# Pairing a minibinder with a strand of a DUF1508 protein

A tryptophan on a loop marks the binding site on this target, a DUF1508 domain-containing protein from Kitasatospora. The site also takes in a β-strand and a helical surface bearing tyrosine and phenylalanine. The binder is a miniprotein of 91 residues. All structures here are computed, and every effect on binding is estimated from them rather than measured.

Target sequence: MRGEGLFTERAANGRFQWQLKAMNGRVVAVSASVYDSAGDAERAFAELVALGPALVARITHVRGGPGWTWVVPGARGNPLVKSSRAYERYATCQNAFRRFMALLARMAEAAPLPGGAPGAGR

Starting binder: ETLLEKLLKEFRAETGIELLPSDSSGEIEASDLGRPVNFRLIYISTDADGNTVETLVPAKLRINSSGNYVLEVHIEDQDGRTFLIEKDFDN

Here is the predicted structure of the unmutated complex.
């Protein structure tokens, strides 16, 4: 499936961000930070997959702003993930977050866990 | 019509989320908002079987630096996932 999954992209400042794409190639979520390398971006994403169902959304509409957006806050309040865009309606924004969570869950089920590293010889 | 009732009507119009005042929220006036006020609201939802469910949810009302009211609500969906919803309002 070439359209779905994690992609690392260079940000405008020459550093990296991750983007999560749905099956149709649309970007569903982006990292809220930028990273010095693609590997750092990938590691940050892997930590989100590990948190899984514990992630919560802050869904916000600010007067004069771009519309409804969602973020996943970190333990210190700094955003970890943000919606790829703003949405005109609340329900569309909420559904976008649910699609993000569903995609993370599928990736968690598909990925070999580090703790499952080979005790069985290869 | 109280301040909170006005805000909850507008909130419902924009989000589709039905929230009602609870015993802990019936007294809030604009003059109380020198500091954020924490209270609970009654969240009206529908469970997987189609039944109406009422739950008490945490809420906060404050005034932001622009002088606008801001309502924050913590809602848990039927899968146990929490949404923190934050909306500001024109005065």
């Amino acid at each position: 499936m070439r359209g779905e999954g994690l992609f690392t992209e260079r940000a405008a400042n020459g550093r990296f961000q991750w983007q999560l794409k749905a099956m149709n190639g649309r970007v569903v979520a982006v990292s809220a930070s930028v990273y010095d390398s693609a590997g750092d971006a990938e590691r940050a994403f892997a930590e989100l997959v590990a948190l899984g169902p514990a992630l919560v959304a802050r869904i916000t509409h600010v007067r004069g702003g771009p519309g409804w957006t969602w973020v996943v806050p970190g333990a210190r309040g700094n955003p970890l993930v943000k919606s790829s865009r703003a949405y005109e309606r609340y329900a569309t924004c909420q559904n976008a977050f649910r699609r993000f969570m569903a995609l993370l869950a599928r990736m968690a089920e598909a990925a070999p866990l580090p703790g499952g590293a080979p005790g069985a010889g290869r | 019509e109280t301040l909170l009732e006005k805000l909850l009507k507008e909130f419902r119009a924009e989000t589709g989320i039905e929230l009602l005042p609870s015993d802990s929220s019936g007294e809030i006036e604009a003059s109380d908002l020198g500091r954020p006020v924490n209270f609970r609201l009654i969240y009206i939802s529908t469970d997987a079987d189609g039944n109406t469910v009422e739950t008490l949810v945490p809420a906060k009302l404050r005034i932001n630096s622009s002088g606008n009211y801001v309502l924050e609500v913590h809602i848990e969906d039927q899968d146990g996932r929490t949404f923190l919803i934050e909306k500001d309002f024109d005065n």

The binder's fifth strand pairs with the target's strand, with binder Leu84, Glu86 and Asp88 making backbone hydrogen bonds along target Ala57, Ile59 and His61. Because side chains alternate between the faces of a strand, binder Phe83, Ile85 and Lys87 point the other way, toward target residues that include Phe97, Tyr90 and Trp68.

Each round mutates the binder and compares the result with the baseline, the best design so far. Mutations are carried forward only when the variant becomes the new baseline.

## The paired strand and its surroundings

Round 1 tests p.Asp88Asn. Binder Asp88 pairs with the backbone of target His61, rests against Val62 and Arg63, and hydrogen-bonds to the Arg63 backbone. Predicted binding is about the same. Asparagine keeps a bond to His61 and contact with Arg63 but gives up the rest, which suggests that the negative charge here is dispensable.

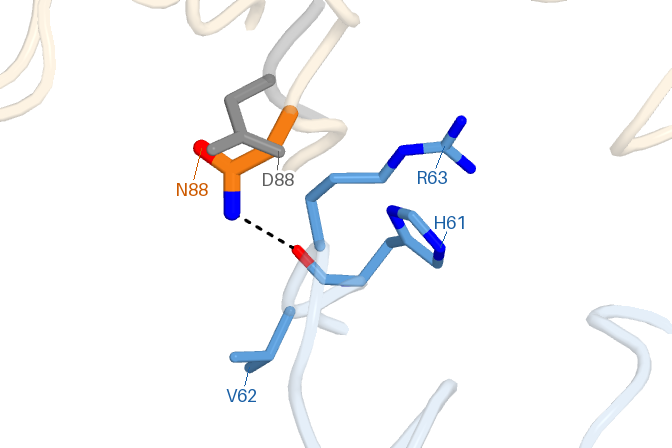
The p.Asp88Asn site with target His61, Val62 and Arg63, showing the old side chain in gray, the new one in orange and target residues in blue. Only one of the repeated predictions is pictured each time, with dashes for its possible hydrogen bonds; only those that persist from model to model count as bonds in the text.

In round 2, p.Glu86Gln alters a residue that forms a salt bridge with target Arg58, touches Thr60 and pairs with the backbones of Ile59 and His61. The predicted effect is neutral. Glutamine hydrogen-bonds to Arg58 and preserves the other contacts, so the intact strand pairing may matter more than the charge.

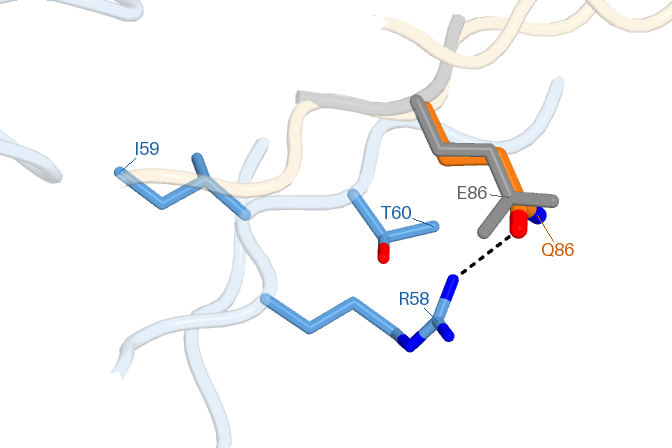
The p.Glu86Gln site beside target Arg58, Ile59 and Thr60.

Round 3 combines p.Arg81Asp/p.Glu86Tyr. Binder Arg81 lies against target Phe97 and Met101, while binder Glu86 bridges to target Arg58. The pair is predicted to weaken binding greatly. The model cannot place this variant reliably, so there are no new contacts to read. A short acid may suit that nonpolar patch poorly, or the tyrosine ring may disturb the paired strands, but the two effects cannot be separated.

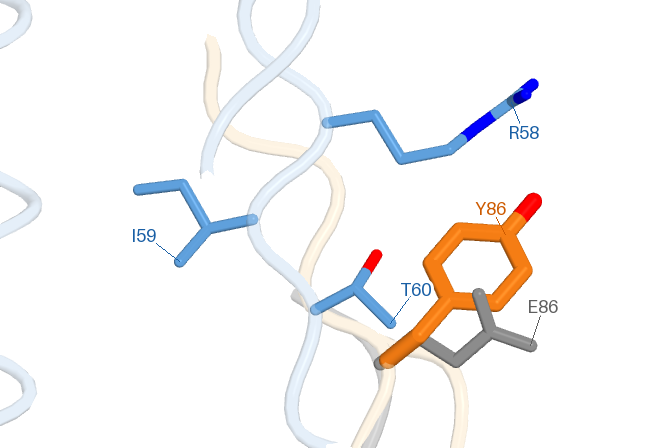
The p.Glu86Tyr mutation with target Arg58, Ile59 and Thr60.

Round 4 makes p.Ser66Tyr in a binder loop, where serine has no lasting contact with the target. By the model, the variant is about as likely to bind as the baseline. The tyrosine reaches target Arg63, while binder Asp90 loses its packing and salt bridge with that arginine. One interaction appears to be traded for another.

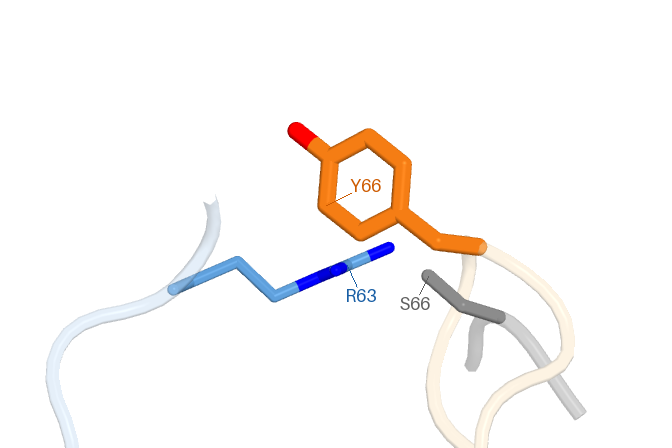
The p.Ser66Tyr site near target Arg63.

With p.Phe83Val, round 5 shrinks a side chain nestled among target Ala57, Ile59, Gln94 and Phe97. Predicted binding hardly moves. Valine retains only Ile59, and binder Asp88 loses its bond to the target Arg63 backbone. Meanwhile target Arg98 switches its salt bridge from binder Asp77 to Asp79 and gains contact with binder Gln78, a rearrangement that may offset the missing ring.

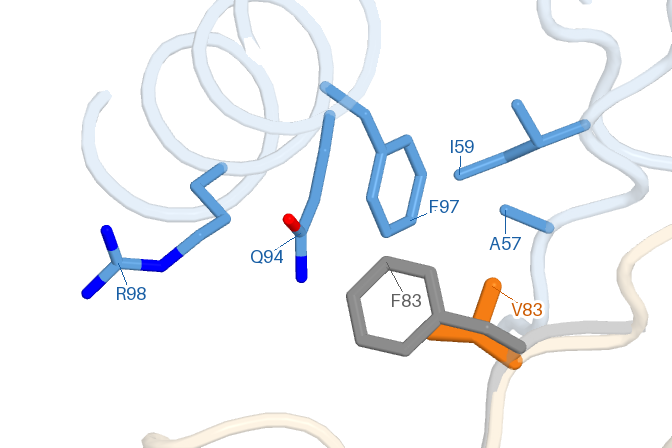
The p.Phe83Val site among target Ala57, Ile59, Gln94, Phe97 and Arg98.

Round 6 introduces p.Thr82Lys, where the binder's threonine leans on target Val56. Predicted binding is stronger, and the variant becomes the baseline. Lys82 still meets Val56 and adds a backbone hydrogen bond with target Ala57. No salt bridge appears, so the likely benefit is better pairing at this end of the strand, with lysine's long hydrocarbon stem able to cover the valine.

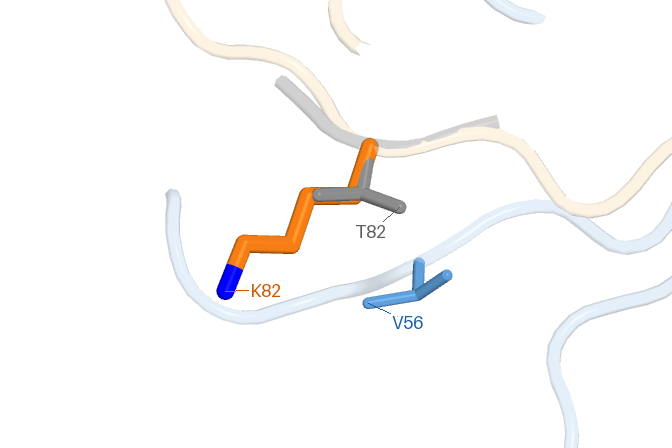
The p.Thr82Lys site next to target Val56.

Round 7 tries p.Ile85Trp/p.Lys87Ser. In the baseline, binder Ile85 touches target Tyr90 and binder Lys87 lies along target Trp68. The predicted effect is strongly negative. No trustworthy arrangement of the complex emerges. Tryptophan may be too large for the space beside Tyr90, and serine too short to cover Trp68, although neither mutation is tested alone.

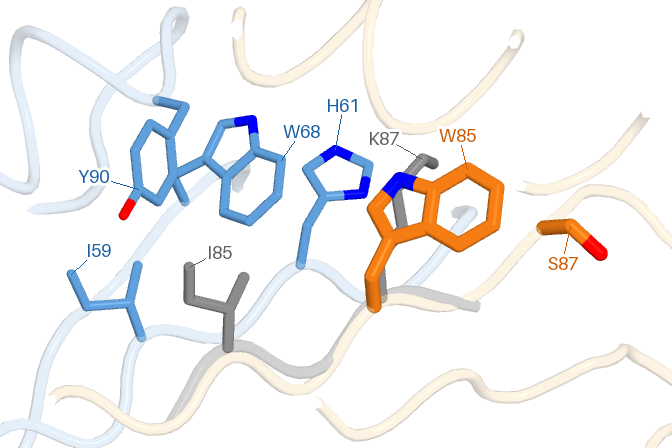
The p.Ile85Trp/p.Lys87Ser variant laid onto the earlier design's pose, with target Ile59, His61, Trp68 and Tyr90.

In round 8, p.Leu84Ile reshapes a residue that contacts target Arg58 and pairs with the backbones of Ala57 and Ile59. The mutation is predicted to strengthen binding and joins Lys82 in the baseline. Isoleucine keeps those contacts and also reaches target Val56, while binder Glu72 gains a salt bridge with Arg58. Leucine and isoleucine differ only in where they branch, so a closer fit across Val56 and Arg58 is a plausible reason.

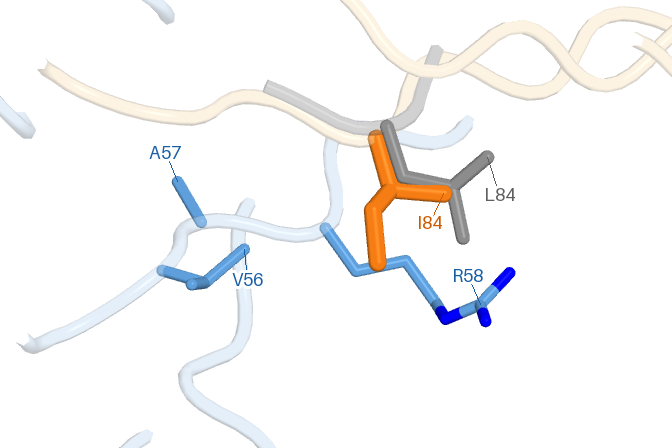
The p.Leu84Ile site with target Val56, Ala57 and Arg58.

Round 9 uses p.Glu86Ile to put a nonpolar residue in place of an acid that bridges to target Arg58. Predicted binding is essentially unchanged. Isoleucine lies against target Arg58 and Thr60 with the backbone pairing intact, although the salt bridges from both binder positions 86 and 72 disappear. Packing may compensate for them, or they may contribute little, as is common for charge pairs exposed to water.

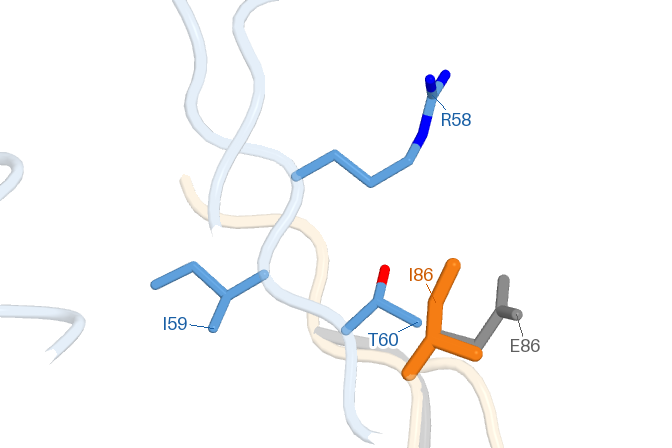
The p.Glu86Ile site alongside target Arg58, Ile59 and Thr60.

## The binder helix and the target's aromatic patch

Round 10 places p.Glu14Trp/p.Thr15Trp in the binder's first helix. Thr15 sits against target Trp68 and Tyr90, which Glu14 only grazes. By the model, this variant is far less likely to bind. Binder Trp14 just brushes target His61 and Trp68, while Trp15 keeps the threonine's partners and extends to target Ile59 and Thr60.

Elsewhere, binder Glu86 loses its backbone bond with target His61, and binder Arg81 and Lys87 come away from target Phe97 and Trp68, respectively. The added bulk seems to pry at the paired strands, showing how new contacts at one position can come at the expense of others.

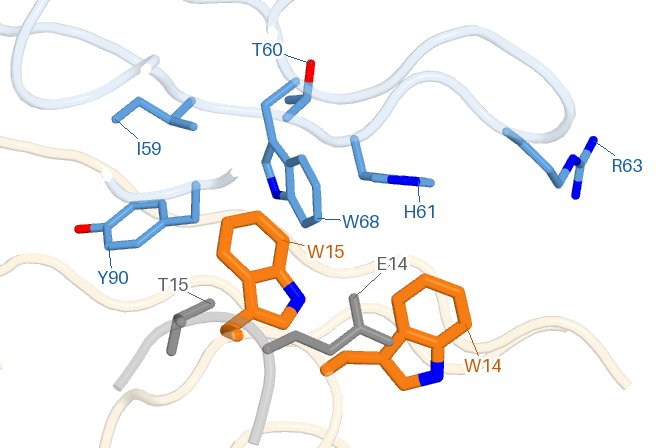
The p.Glu14Trp/p.Thr15Trp sites with target Ile59, Thr60, His61, Arg63, Trp68 and Tyr90.

## Around the target's arginines

Round 11 tests p.Asp90Ser near the binder's C terminus, where aspartate touches target Arg63 and forms a salt bridge with it. The predicted effect is negligible. Serine stays in contact without the charge pairing, so this peripheral bridge probably adds little.

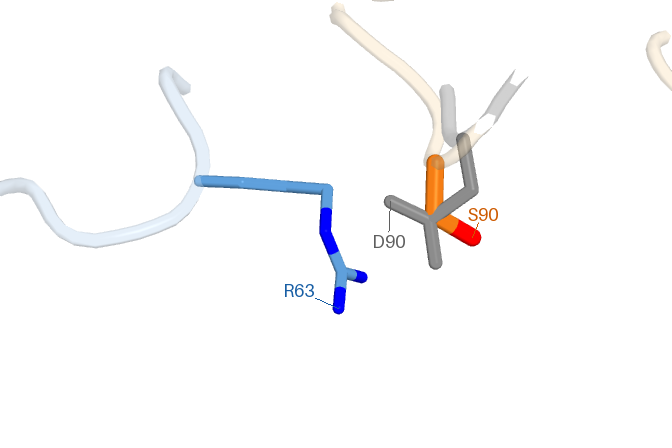
The p.Asp90Ser site beside target Arg63.

In round 12, p.Glu72Asp/p.Ile84Val shortens each side chain by a carbon. Binder Glu72 bridges to target Arg58, and binder Ile84 spans target Val56 and Arg58. Predicted binding is weaker. Aspartate maintains the salt bridge, and valine keeps the backbone bonds and Arg58 contact but no longer reaches Val56. That loss fits the reading of round 8 and hints that β-branching alone is not enough, though the shorter acid may share responsibility.

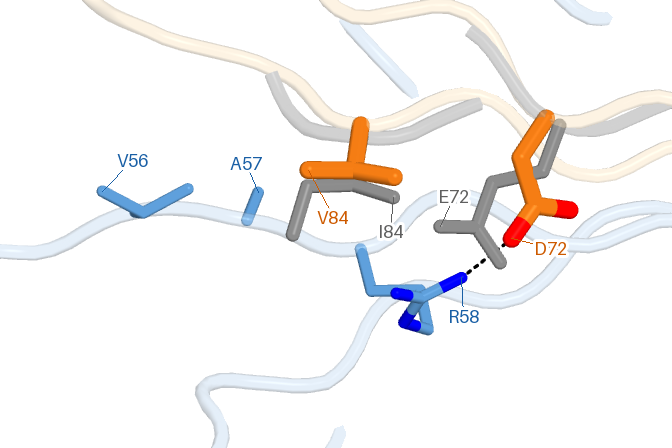
The p.Glu72Asp/p.Ile84Val sites with target Val56, Ala57 and Arg58.

Round 13 brings p.Glu86Met to the glutamate that contacts target Arg58 and Thr60. Predicted binding stays level. Methionine keeps Thr60 and the backbone pairing, with nothing replacing its link to Arg58. Taken with glutamine and isoleucine, this suggests that position 86 contributes largely through its backbone.

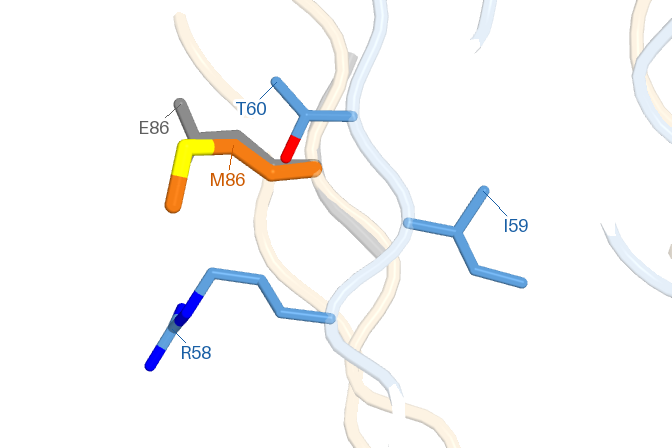
The p.Glu86Met site with target Arg58, Ile59 and Thr60.

Round 14 applies p.Phe83Ile/p.Glu86Met, changing that same glutamate along with the ring set among target Ala57, Ile59, Gln94 and Phe97. The model finds the variant about as likely to bind as the baseline. Methionine behaves as before, Ile83 makes only glancing contacts, and binder Lys82 loses its backbone bond to target Ala57. In possible compensation, binder Ile85 meets target Trp68, and target Arg98 again leaves binder Asp77 for Gln78 and Asp79.

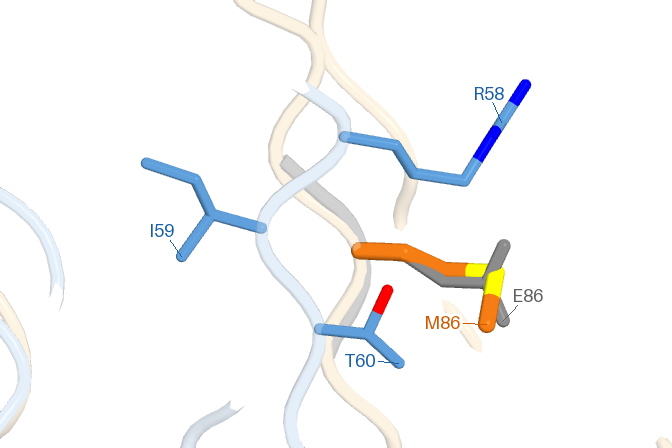
The p.Glu86Met mutation of this pair, with target Arg58, Ile59 and Thr60.

## The target's helical surface and the binder's loops

Round 15 makes p.Ile17Met at a binder loop residue that rests on target Tyr90. There is no appreciable change in predicted binding. Methionine only skims the tyrosine, and binder Arg81 slips off target Phe97, so neither contact appears decisive.

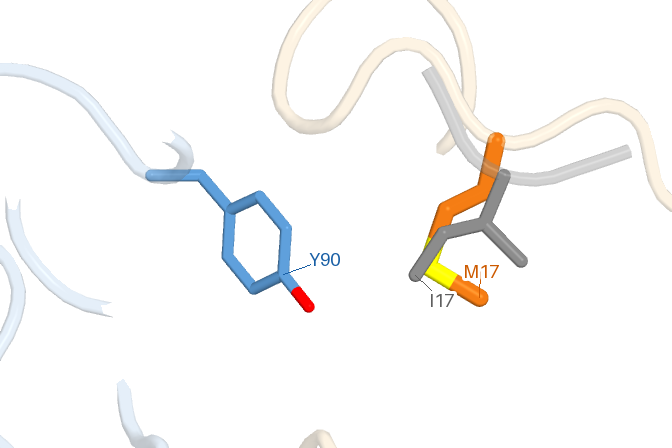
The p.Ile17Met site near target Tyr90.

In round 16, p.Arg81Lys swaps one basic residue for another where the binder touches target Phe97 and Met101. The predicted effect is neutral. Lysine holds on to Met101 alone. Its flexible stem may be an adequate substitute for arginine's on this nonpolar surface.

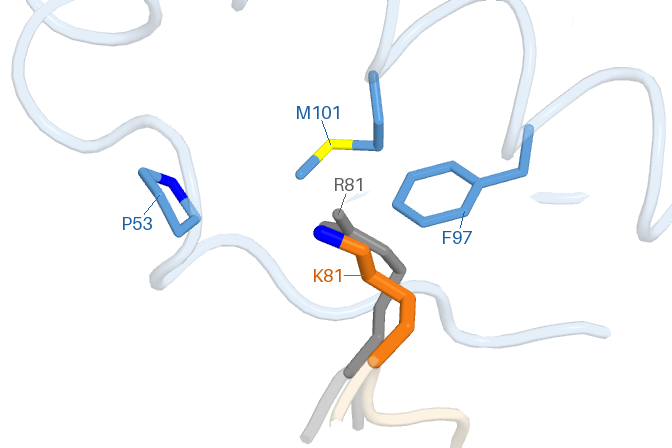
The p.Arg81Lys site with target Pro53, Phe97 and Met101.

Round 17 introduces p.Gly34Pro at a binder loop position with no persistent target contact. Predicted binding remains much as it was. Proline makes no lasting contact either, and any stiffening of the loop is probably too remote to affect the interface.

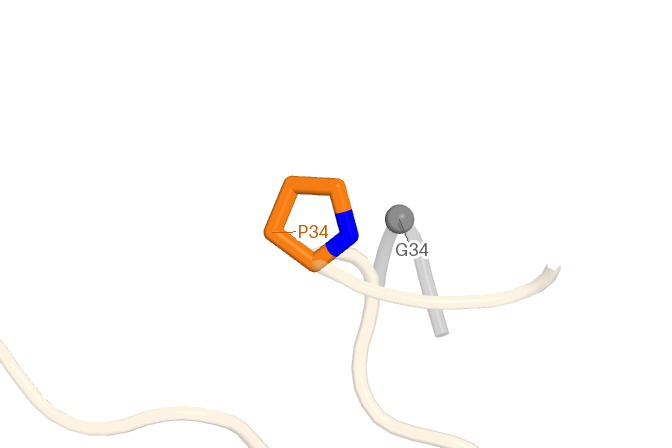
The p.Gly34Pro site, with no target residue close enough to be drawn.

Round 18 changes both ends of the binder's fifth strand with p.Arg81Gln/p.Asp88Glu. Arg81 lies on target Phe97 and Met101, while Asp88 engages target His61, Val62 and Arg63. Together the mutations are predicted to strengthen binding, and both enter the baseline.

Gln81 keeps Phe97, leaves Met101 and hydrogen-bonds to the backbone of target Leu55. Glu88 reproduces the aspartate's contacts, and binder Phe83 gains contact with target Arg98. An amide can both donate and accept hydrogen bonds, so glutamine may help fasten its end of the strand. Without either single mutant, however, the credit belongs to the pair.

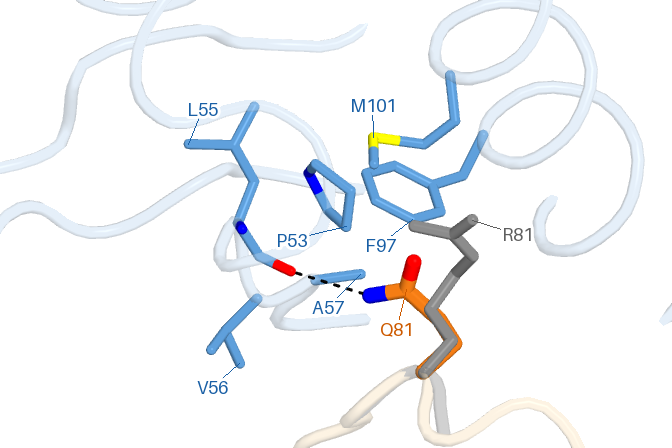
The p.Arg81Gln mutation with target Pro53, Leu55, Val56, Ala57, Phe97 and Met101.

Round 19 tests p.Phe83Tyr, adding a hydroxyl to the ring surrounded by target Ala57, Ile59, Gln94, Phe97 and Arg98. Predicted binding is similar, so phenylalanine stays. Tyrosine exchanges packing against Arg98 for a hydrogen bond and retains the other partners. The bond may just repay the cost of taking the hydroxyl out of water.

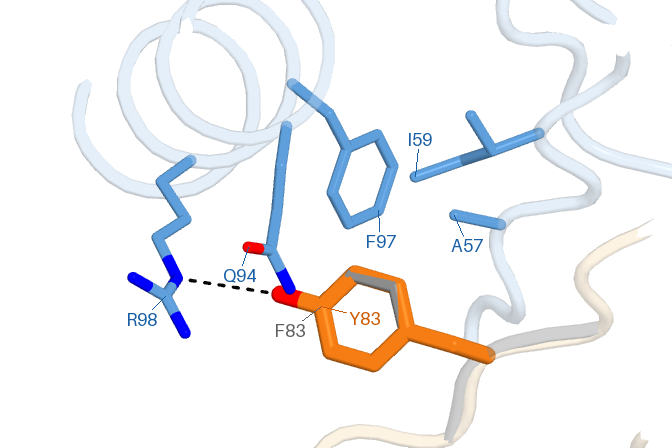
The p.Phe83Tyr site among target Ala57, Ile59, Gln94, Phe97 and Arg98.

## The interface as a whole

The best design in the series carries p.Arg81Gln/p.Thr82Lys/p.Leu84Ile/p.Asp88Glu. Its predicted binding is far stronger than that of the starting binder, and its interface is modelled with confidence.

Final binder: ETLLEKLLKEFRAETGIELLPSDSSGEIEASDLGRPVNFRLIYISTDADGNTVETLVPAKLRINSSGNYVLEVHIEDQDGQKFIIEKEFDN

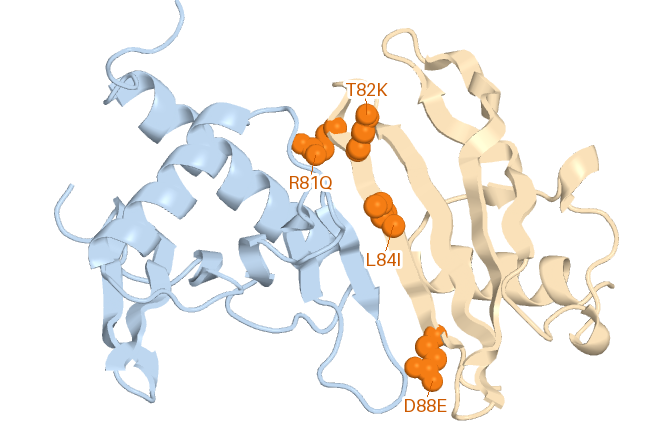
The whole final complex, with the target in pale blue, the binder in pale orange and the side chains that differ from the start as orange spheres.

The predictions favor a binder strand whose backbone, at positions 82, 84, 86 and 88, pairs with target Ala57, Ile59 and His61. The clearest side-chain preferences lie next to target Val56, where lysine outranks threonine at binder position 82 and isoleucine outranks leucine at 84. Glutamine at 81 and glutamate at 88 are favored as a pair.

On the strand's other face, binder Phe83 fills the space between the target's strand and helical surface, though tyrosine and smaller branched residues are tolerated. Binder Thr15, Ile17, Ile85 and Lys87 cover target Trp68 and Tyr90 with modest or slender side chains. Individual salt bridges seem less important, since binder position 86 accepts glutamine, isoleucine or methionine, and position 90 accepts serine.

The warnings all come from paired mutations in the binder. The predictions disfavor shortening positions 72 and 84 together, and strongly disfavor aspartate at 81 with tyrosine at 86, tryptophan at 85 with serine at 87, and tryptophans at 14 and 15. Overall, they favor keeping the strands paired and fitting side chains closely around them, without crowding in additional large rings.